Interviewer: The target is a Dabb family protein from Bacteroidota: MSIDLSKDGSSFVHHVFFYLKNPDNASAAEQLIDGLKKLTQVPTIQYYHIGLPAPTDRDVILGDYSISWLCLFKNLEEEEIYQSHPIHLKFIEECAHLWEKVEVFDSI

The starting binder is a nanobody, numbered sequentially like the target: DVQLVESGGGLVQPGGSLRLSCAASGFTFGEAAMGWFRQAPGKEREFIGAINLKYNIIYYAISERGRFTISRDNSKNTLYLQMNSLRPEDTAVYYCAASRILFGAYRSEGFYAYWGQGTLVTVSS

Computed backbone of the complex, before any changes:
């Protein structure tokens, strides 16, 4: 059973975890968050959340990322439009120097 | 000419682990996107995960989260797929694929212009 979180009854969850090169550098985190705020303008994004690791400490929790970026799309096709959208390409070009790696998990 | 050569397949018991390798040549390794796919007998080829090598962005199919990990070794132009907690339904031919295009429909076979010949993984007791 899936929970539908979209405005129009469809859901495609795109969840991104950024691992900064310098995770303790507040300026690096601020720059990435500012880039993500511009990224919200991609028109296929239905909802988004920009987050930090929650203060939870159970062994199963993966909390070593710096910033979490969660998006809802209507479907796979609209997430694929996001991937090649000029705003998204510009975000990568401007912000990729900030991170060591990025891990992406998509669900329906 | 571009070549992708998978290796590391074989027979493993349920619950076991394997690491697959994909040796790449004929293109600039750090300027490509690469993916892992698998095809079980009688089934369509299935996306496992992908990596944008230029920006180090790693994508996973949701069903494989926590069991499979994609990594790379730039010095050897090699992509890896670490598979843990293997189940009989993981039995398939595993393929690596590559694209010089860095962004797009990375889950689709059509995104990738270059493919290896595959390596067989059999999970059986």
């Amino acid at each position: 059973m899936s929970i539908d979180l979209s405005k129009d009854g469809s859901s495609f969850v795109h969840h991104v975890f950024f691992y900064l090169k310098n995770p303790d550098n507040a300026s690096a985190a601020e720059q990435l968050i500012d880039g993500l705020k511009k990224l919200t303008q991609v028109p296929t994004i239905q909802y988004y959340h920009i987050g930090l690791p929650a203060p939870t400490d159970r062994d199963v929790i993966l909390g070593d990322y710096s910033i979490s970026w969660l998006c809802l799309f209507k479907n796979l096709e609209e997430e694929e439009i996001y991937q090649s959208h000029p705003i998204h390409l510009k975000f990568i070009e401007e912000c990729a120097h900030l991170w060591e790696k990025v891990e992406v998990f998509d669900s329906i | 000419d571009v070549q992708l050569v998978e290796s590391g397949g074989g027979l493993v018991q349920p619950g076991g682990s394997l690491r697959l390798s994909c040796a790449a040549s004929g293109f600039t390794f750090g300027e490509a996107a690469m993916g892992w796919f698998r095809q079980a007998p009688g089934k369509e080829r299935e996306f496992i995960g992908a990596i944008n090598l230029k920006y180090n962005i790693i994508y996973y199919a949701i069903s494989e989260r926590g069991r499979f990990t994609i990594s790379r070794d730039n010095s050897k132009n090699t992509l890896y797929l670490q598979m843990n907690s293997l189940r009989p339904e993981d039995t398939a031919v595993y393929y690596c694929a590559a694209s010089r295009i860095l962004f797009g429909a990375y889950r689709s076979e059509g995104f990738y212009a270059y493919w290896g010949q595959g390596t067989l993984v059999t999970v059986s007791s």

Designer: All structures and binding changes here are computed predictions, not laboratory measurements.

Interviewer: How does the first round go, with N56R, I57L and F103M in the binder?

Designer: Predicted binding is much weaker. Originally, N56 in CDR2 hydrogen-bonds to the target backbone, I57 rests against target W99 and V102, and F103 in CDR3 meets target H88, L89 and I92. The variant cannot be placed reliably, and no single mutation can be blamed.

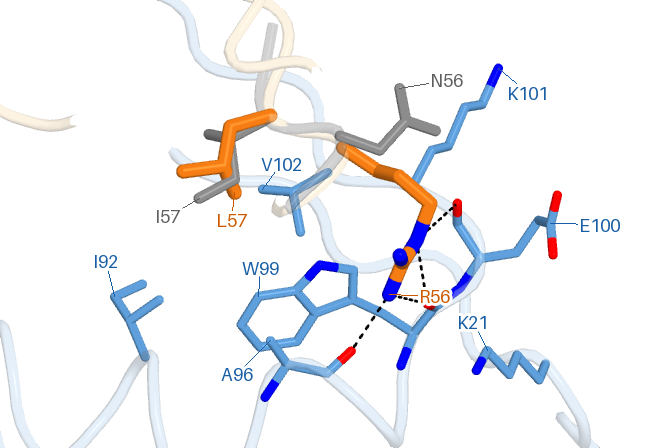
N56R and I57L near target W99, E100, K101 and V102, with old side chains gray, new ones orange and target residues blue. Throughout, dashed lines are the polar contacts of just the one model drawn; the text follows the consensus of the predictions, so the two can differ.

Interviewer: What about A105V in CDR3?

Designer: It scores far below the starting design. The alanine lies against E80 on a target helix, and with valine no dependable binding arrangement emerges. There may be too little room for a branched side chain.

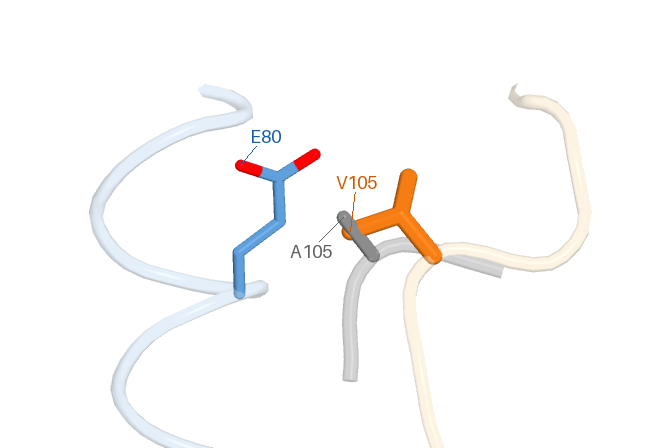
A105V beside target E80.

Interviewer: And its neighbour, Y106M?

Designer: That is predicted to be tolerated, with no real gain, so tyrosine stays. It touches target Q83 and hydrogen-bonds to target D106, whereas methionine makes no lasting contact. Those interactions appear dispensable here.

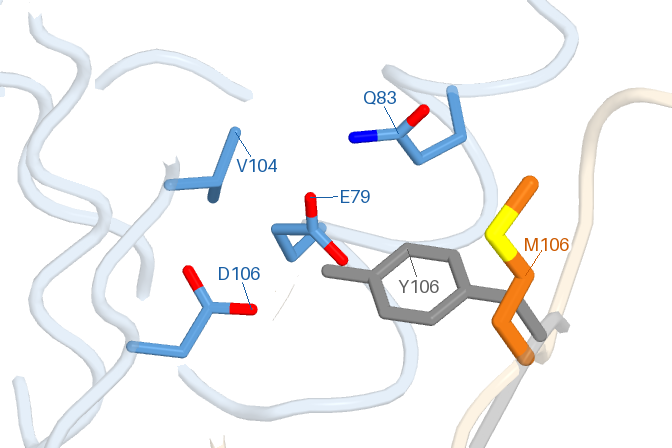
Y106M with target Q83 and D106.

Interviewer: What happens with I58M, Y59Q and A105K?

Designer: The modelled interface deteriorates sharply, leaving the binder's placement uncertain. Beforehand, I58 pairs its backbone with target V102 and V104, and Y59 leans on that same V104. Lysine could in principle attract target E80, but any such benefit fails to rescue this combination.

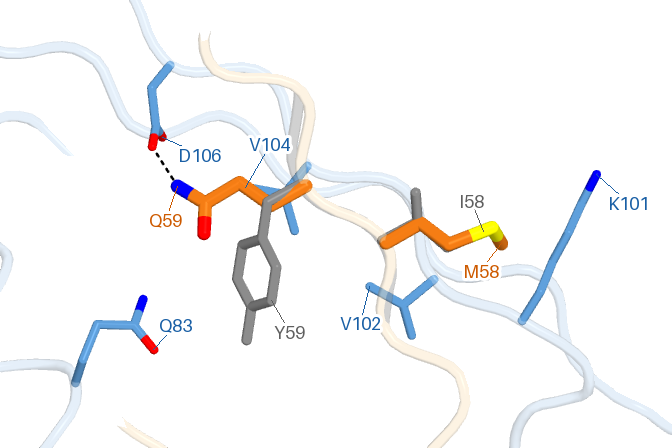
I58M and Y59Q along target V102 and V104.

Interviewer: How do Y55F, F103Q and Y106N fare?

Designer: They score below the start, with no trustworthy model of the new contacts. Binder Y55 normally meets target I92 and A96, and its backbone bonds to target W99. Phenylalanine keeps that ring, while polar glutamine at binder position 103 may suit target L89 and I92 poorly, though this round cannot separate the effects.

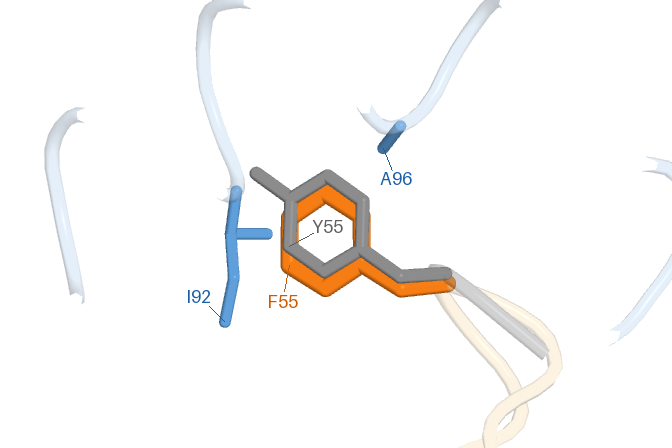
Y55F beside target I92 and A96.

Interviewer: What about I57L, Y106L and R107N?

Designer: Together they are predicted to be very damaging, and the binder finds no settled position. The mutations reshape a hydrophobic contact and remove the groups that engage target D106: the tyrosine's hydroxyl and the arginine's salt-bridging charge.

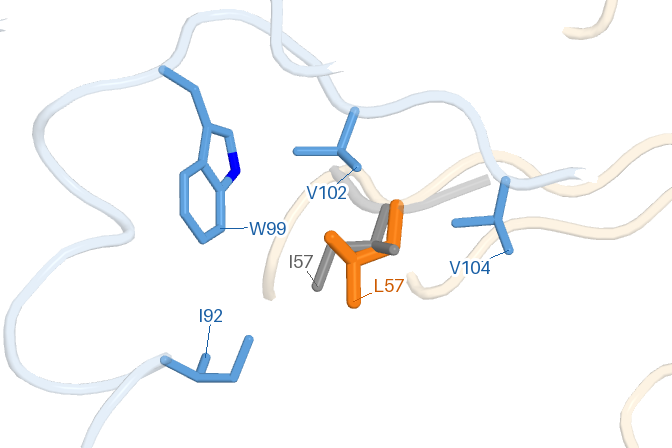
I57L among target I92, W99, V102 and V104.

Interviewer: And I57Y, G104V and R107H?

Designer: Predicted binding is far weaker, with no reliable bound structure. Binder G104 only grazes target Q83, but valine restricts the backbone more than glycine does. Tyrosine might crowd target W99 and V102, and mostly neutral histidine is a poor salt-bridge partner. Any of these could contribute.

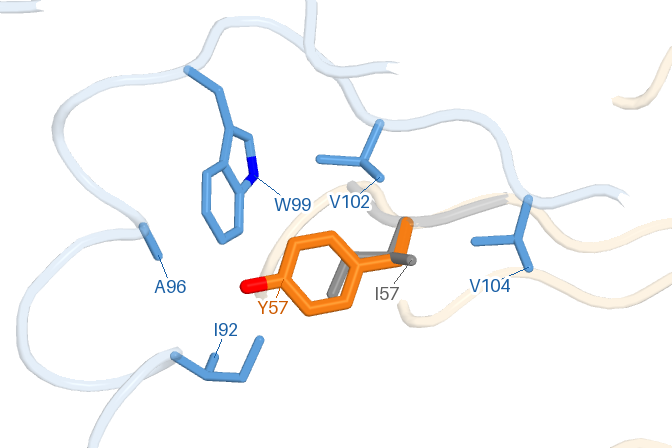
I57Y laid onto the earlier design's pose, near target I92, W99 and V102.

Interviewer: What does I57L do alone?

Designer: It scores far below the start. Isoleucine's fit against target W99 and V102 gives way to an uncertain placement. Leucine is the same size and similarly hydrophobic but branches farther from the backbone, so exact shape, or isoleucine's preference for strands, probably matters. This mutation could suffice to explain the earlier losses that include it.

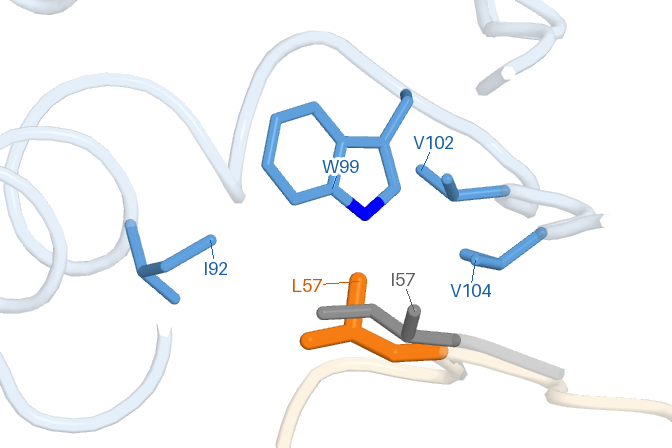
I57L with target W99 and V102.

Interviewer: And R107N alone?

Designer: The modelled interface deteriorates severely, and the new contacts cannot be read with confidence. Asparagine is short and neutral, so it cannot reproduce arginine's salt bridge to target D106. Since Y106M is tolerated, arginine looks like that aspartate's more important partner.

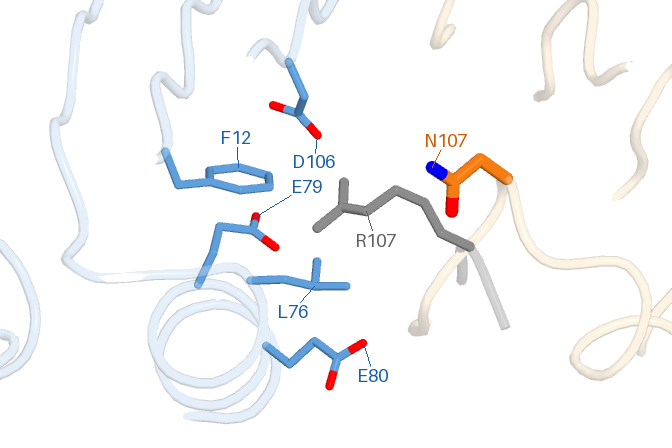
R107N near target F12, L76 and D106.

Interviewer: What comes of I57F, I58M and Y106M?

Designer: Predicted binding drops steeply, and no convincing complex forms. Y106M alone changes little, which points toward the CDR2 pair. Phenylalanine may fit badly against target W99 and V102, or methionine may support the backbone pairing less well.

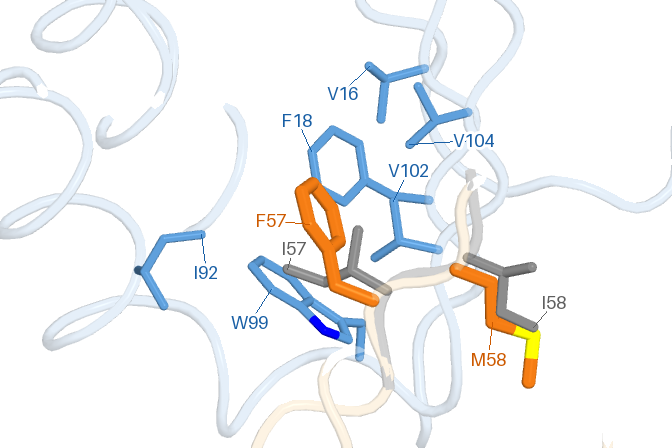
I57F and I58M near target W99, V102 and V104.

Interviewer: How about N56Y?

Designer: It scores about level with the start and is not carried forward. Tyrosine loses the hydrogen bond to the backbone of target E100, but keeps the contact with target K101 and the backbone pairing with target V102. Binder R107 also gains contact with target F12. The lost bond seems either minor or compensated.

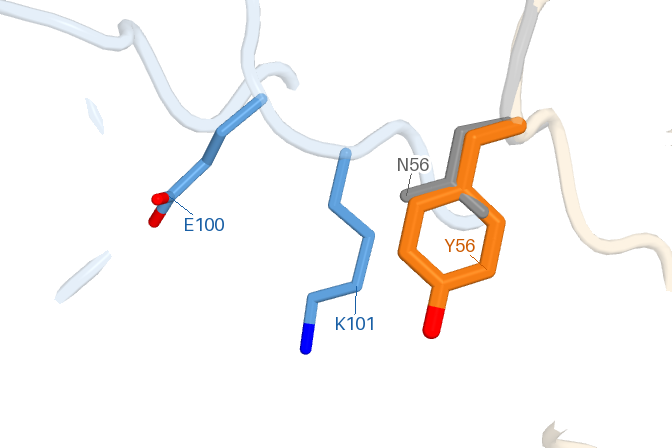
N56Y beside target E100 and K101.

Interviewer: What does I58F do?

Designer: Predicted binding is stronger, making this the best design so far. The backbone hydrogen bonds to target V102 and V104 persist, and the ring adds contact with target E103. Glutamate has a nonpolar stretch beneath its charged tip, so a broad ring plausibly covers more of this strand than isoleucine can.

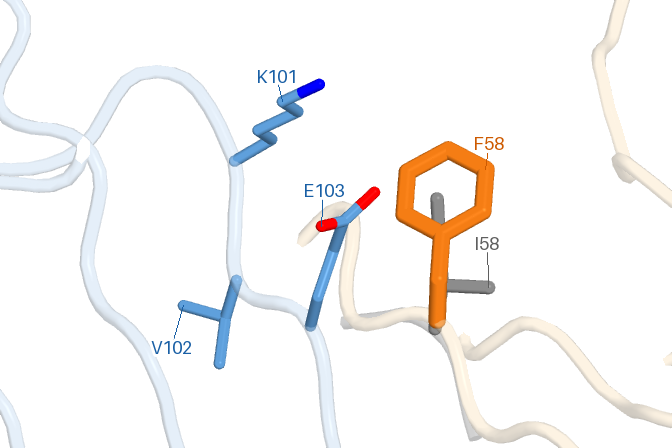
I58F with target K101, V102 and E103.

Interviewer: With F58 in place, what about I57V, Y59I and R107F?

Designer: They score far below the best design so far, without a dependable placement. Binder R107 now touches target F12 as well as bridging to target D106. Phenylalanine might suit the former but cannot supply the charge, while the smaller CDR2 residues may cover target V102 and V104 less fully.

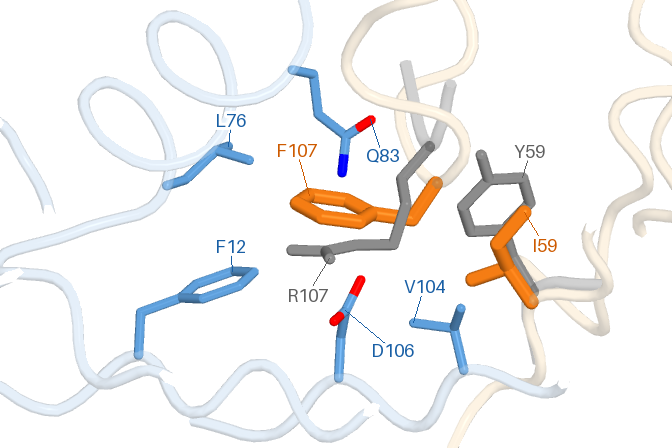
R107F and Y59I near target F12, V104 and D106.

Interviewer: And N56Q, F103L and R107E?

Designer: That set is predicted to be highly damaging, and its bound geometry is unresolved. Glutamate puts a negative charge where arginine pairs with target D106, so repulsion is a reasonable suspect. Losing the ring against target H88, L89 and I92, or lengthening binder residue 56, may also count.

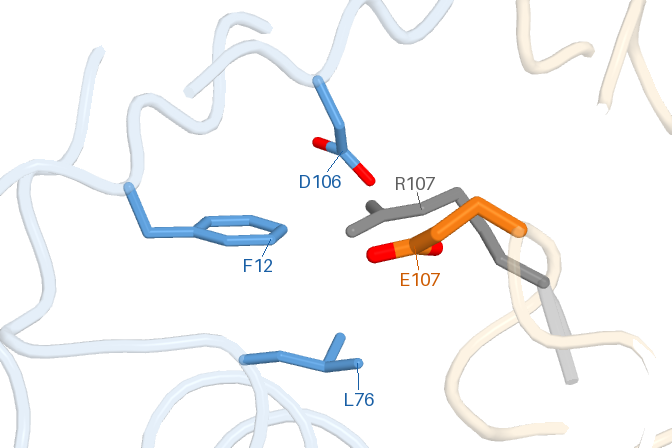
R107E with target F12, L76 and D106.

Interviewer: What happens with A33M, I101E and A105G?

Designer: The modelled interface improves greatly, and all three join F58 in the best design so far. Binder positions 33 in CDR1 and 101 in CDR3 have no persistent target contact before or after, and glycine only brushes target E80, where alanine sat against it. The contacts don't explain the gain. Relief of crowding would fit the A105V result, but the other mutations could act through loop shape, so none gets individual credit.

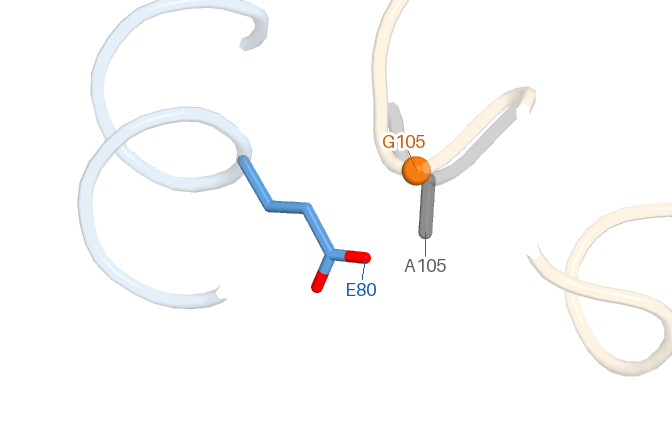
A105G beside target E80.

Interviewer: From there, how do N56S, F58L and Y59L fare?

Designer: Predicted binding is much weaker, and the binder's position becomes doubtful. All three original residues line the target stretch from E100 to V104. Removing the rings that meet target E103 and V104 may loosen that pairing, though serine's part is unknown.

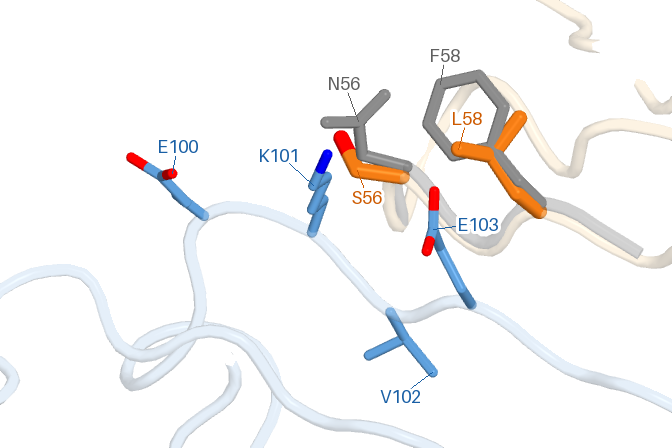
F58L and N56S along target E100, K101, V102 and E103.

Interviewer: What about F58K, Y106H and R107L?

Designer: They score far below the best design so far. Lysine keeps the backbone bonds but loses the contact with target E103, despite their opposite charges. Histidine still hydrogen-bonds to target D106 but leaves target Q83. Leucine stays against target F12 and L76 without the salt bridge, again suggesting that hydrophobic contact cannot replace arginine's charge.

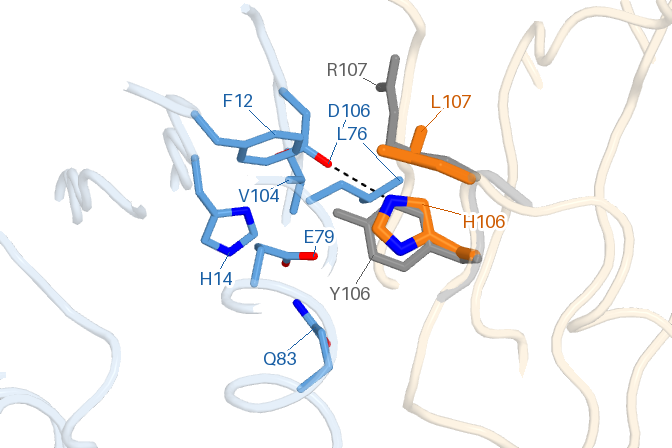
R107L and Y106H among target F12, L76, Q83 and D106.

Interviewer: And Y59P?

Designer: The modelled interface deteriorates heavily. Proline still touches target V104, as tyrosine does, so the contacts alone don't account for it. Proline lacks a backbone NH and constrains the chain, which probably disturbs the strand between binder F58 and Y60, both hydrogen-bonded to the target backbone.

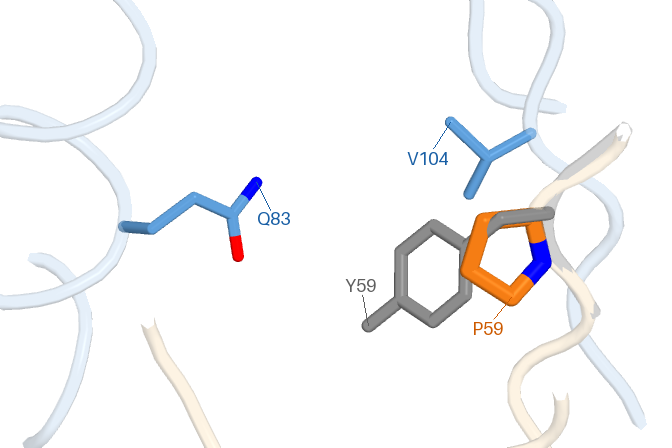
Y59P near target Q83 and V104.

Interviewer: Which design comes out best overall?

Designer: The one carrying A33M, I58F, I101E and A105G, with a confidently modelled interface and far stronger predicted binding than the start: DVQLVESGGGLVQPGGSLRLSCAASGFTFGEAMMGWFRQAPGKEREFIGAINLKYNIFYYAISERGRFTISRDNSKNTLYLQMNSLRPEDTAVYYCAASRELFGGYRSEGFYAYWGQGTLVTVSS

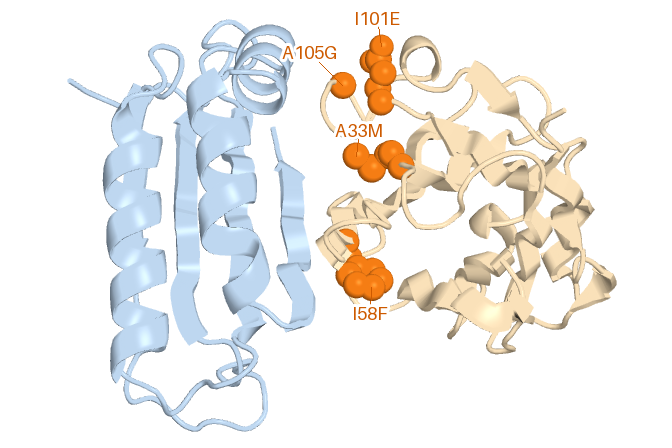
The whole final complex, with the target pale blue, the binder pale orange and side chains that differ from the start as orange spheres.

Interviewer: So what does this target want from a binder?

Designer: The predictions favor a strand that pairs with target V102 and V104 through the backbones of binder residues 56, 58 and 60. Along it, they favor isoleucine at 57 against target W99 and V102, phenylalanine at 58 over target E103, and keeping tyrosine at 59. In CDR3, they favor arginine at 107, which bridges to target D106 while lying against target F12 and L76, and glycine at 105 together with binder M33 and E101.

Binder Y55 and F103 cover the helix around target I92, though neither is mutated alone. Framework residues Y60, I62 and R65 meet target F105 and remain untested. There is some freedom in the binder's side chains at 56 and 106, where tyrosine and methionine respectively are tolerated in the starting design.

The predictions argue against proline within the pairing strand, added bulk at binder position 105 and loss of the positive charge at 107. They also warn against assuming that a similar side chain is safe, since even leucine at binder position 57 sharply weakens predicted binding.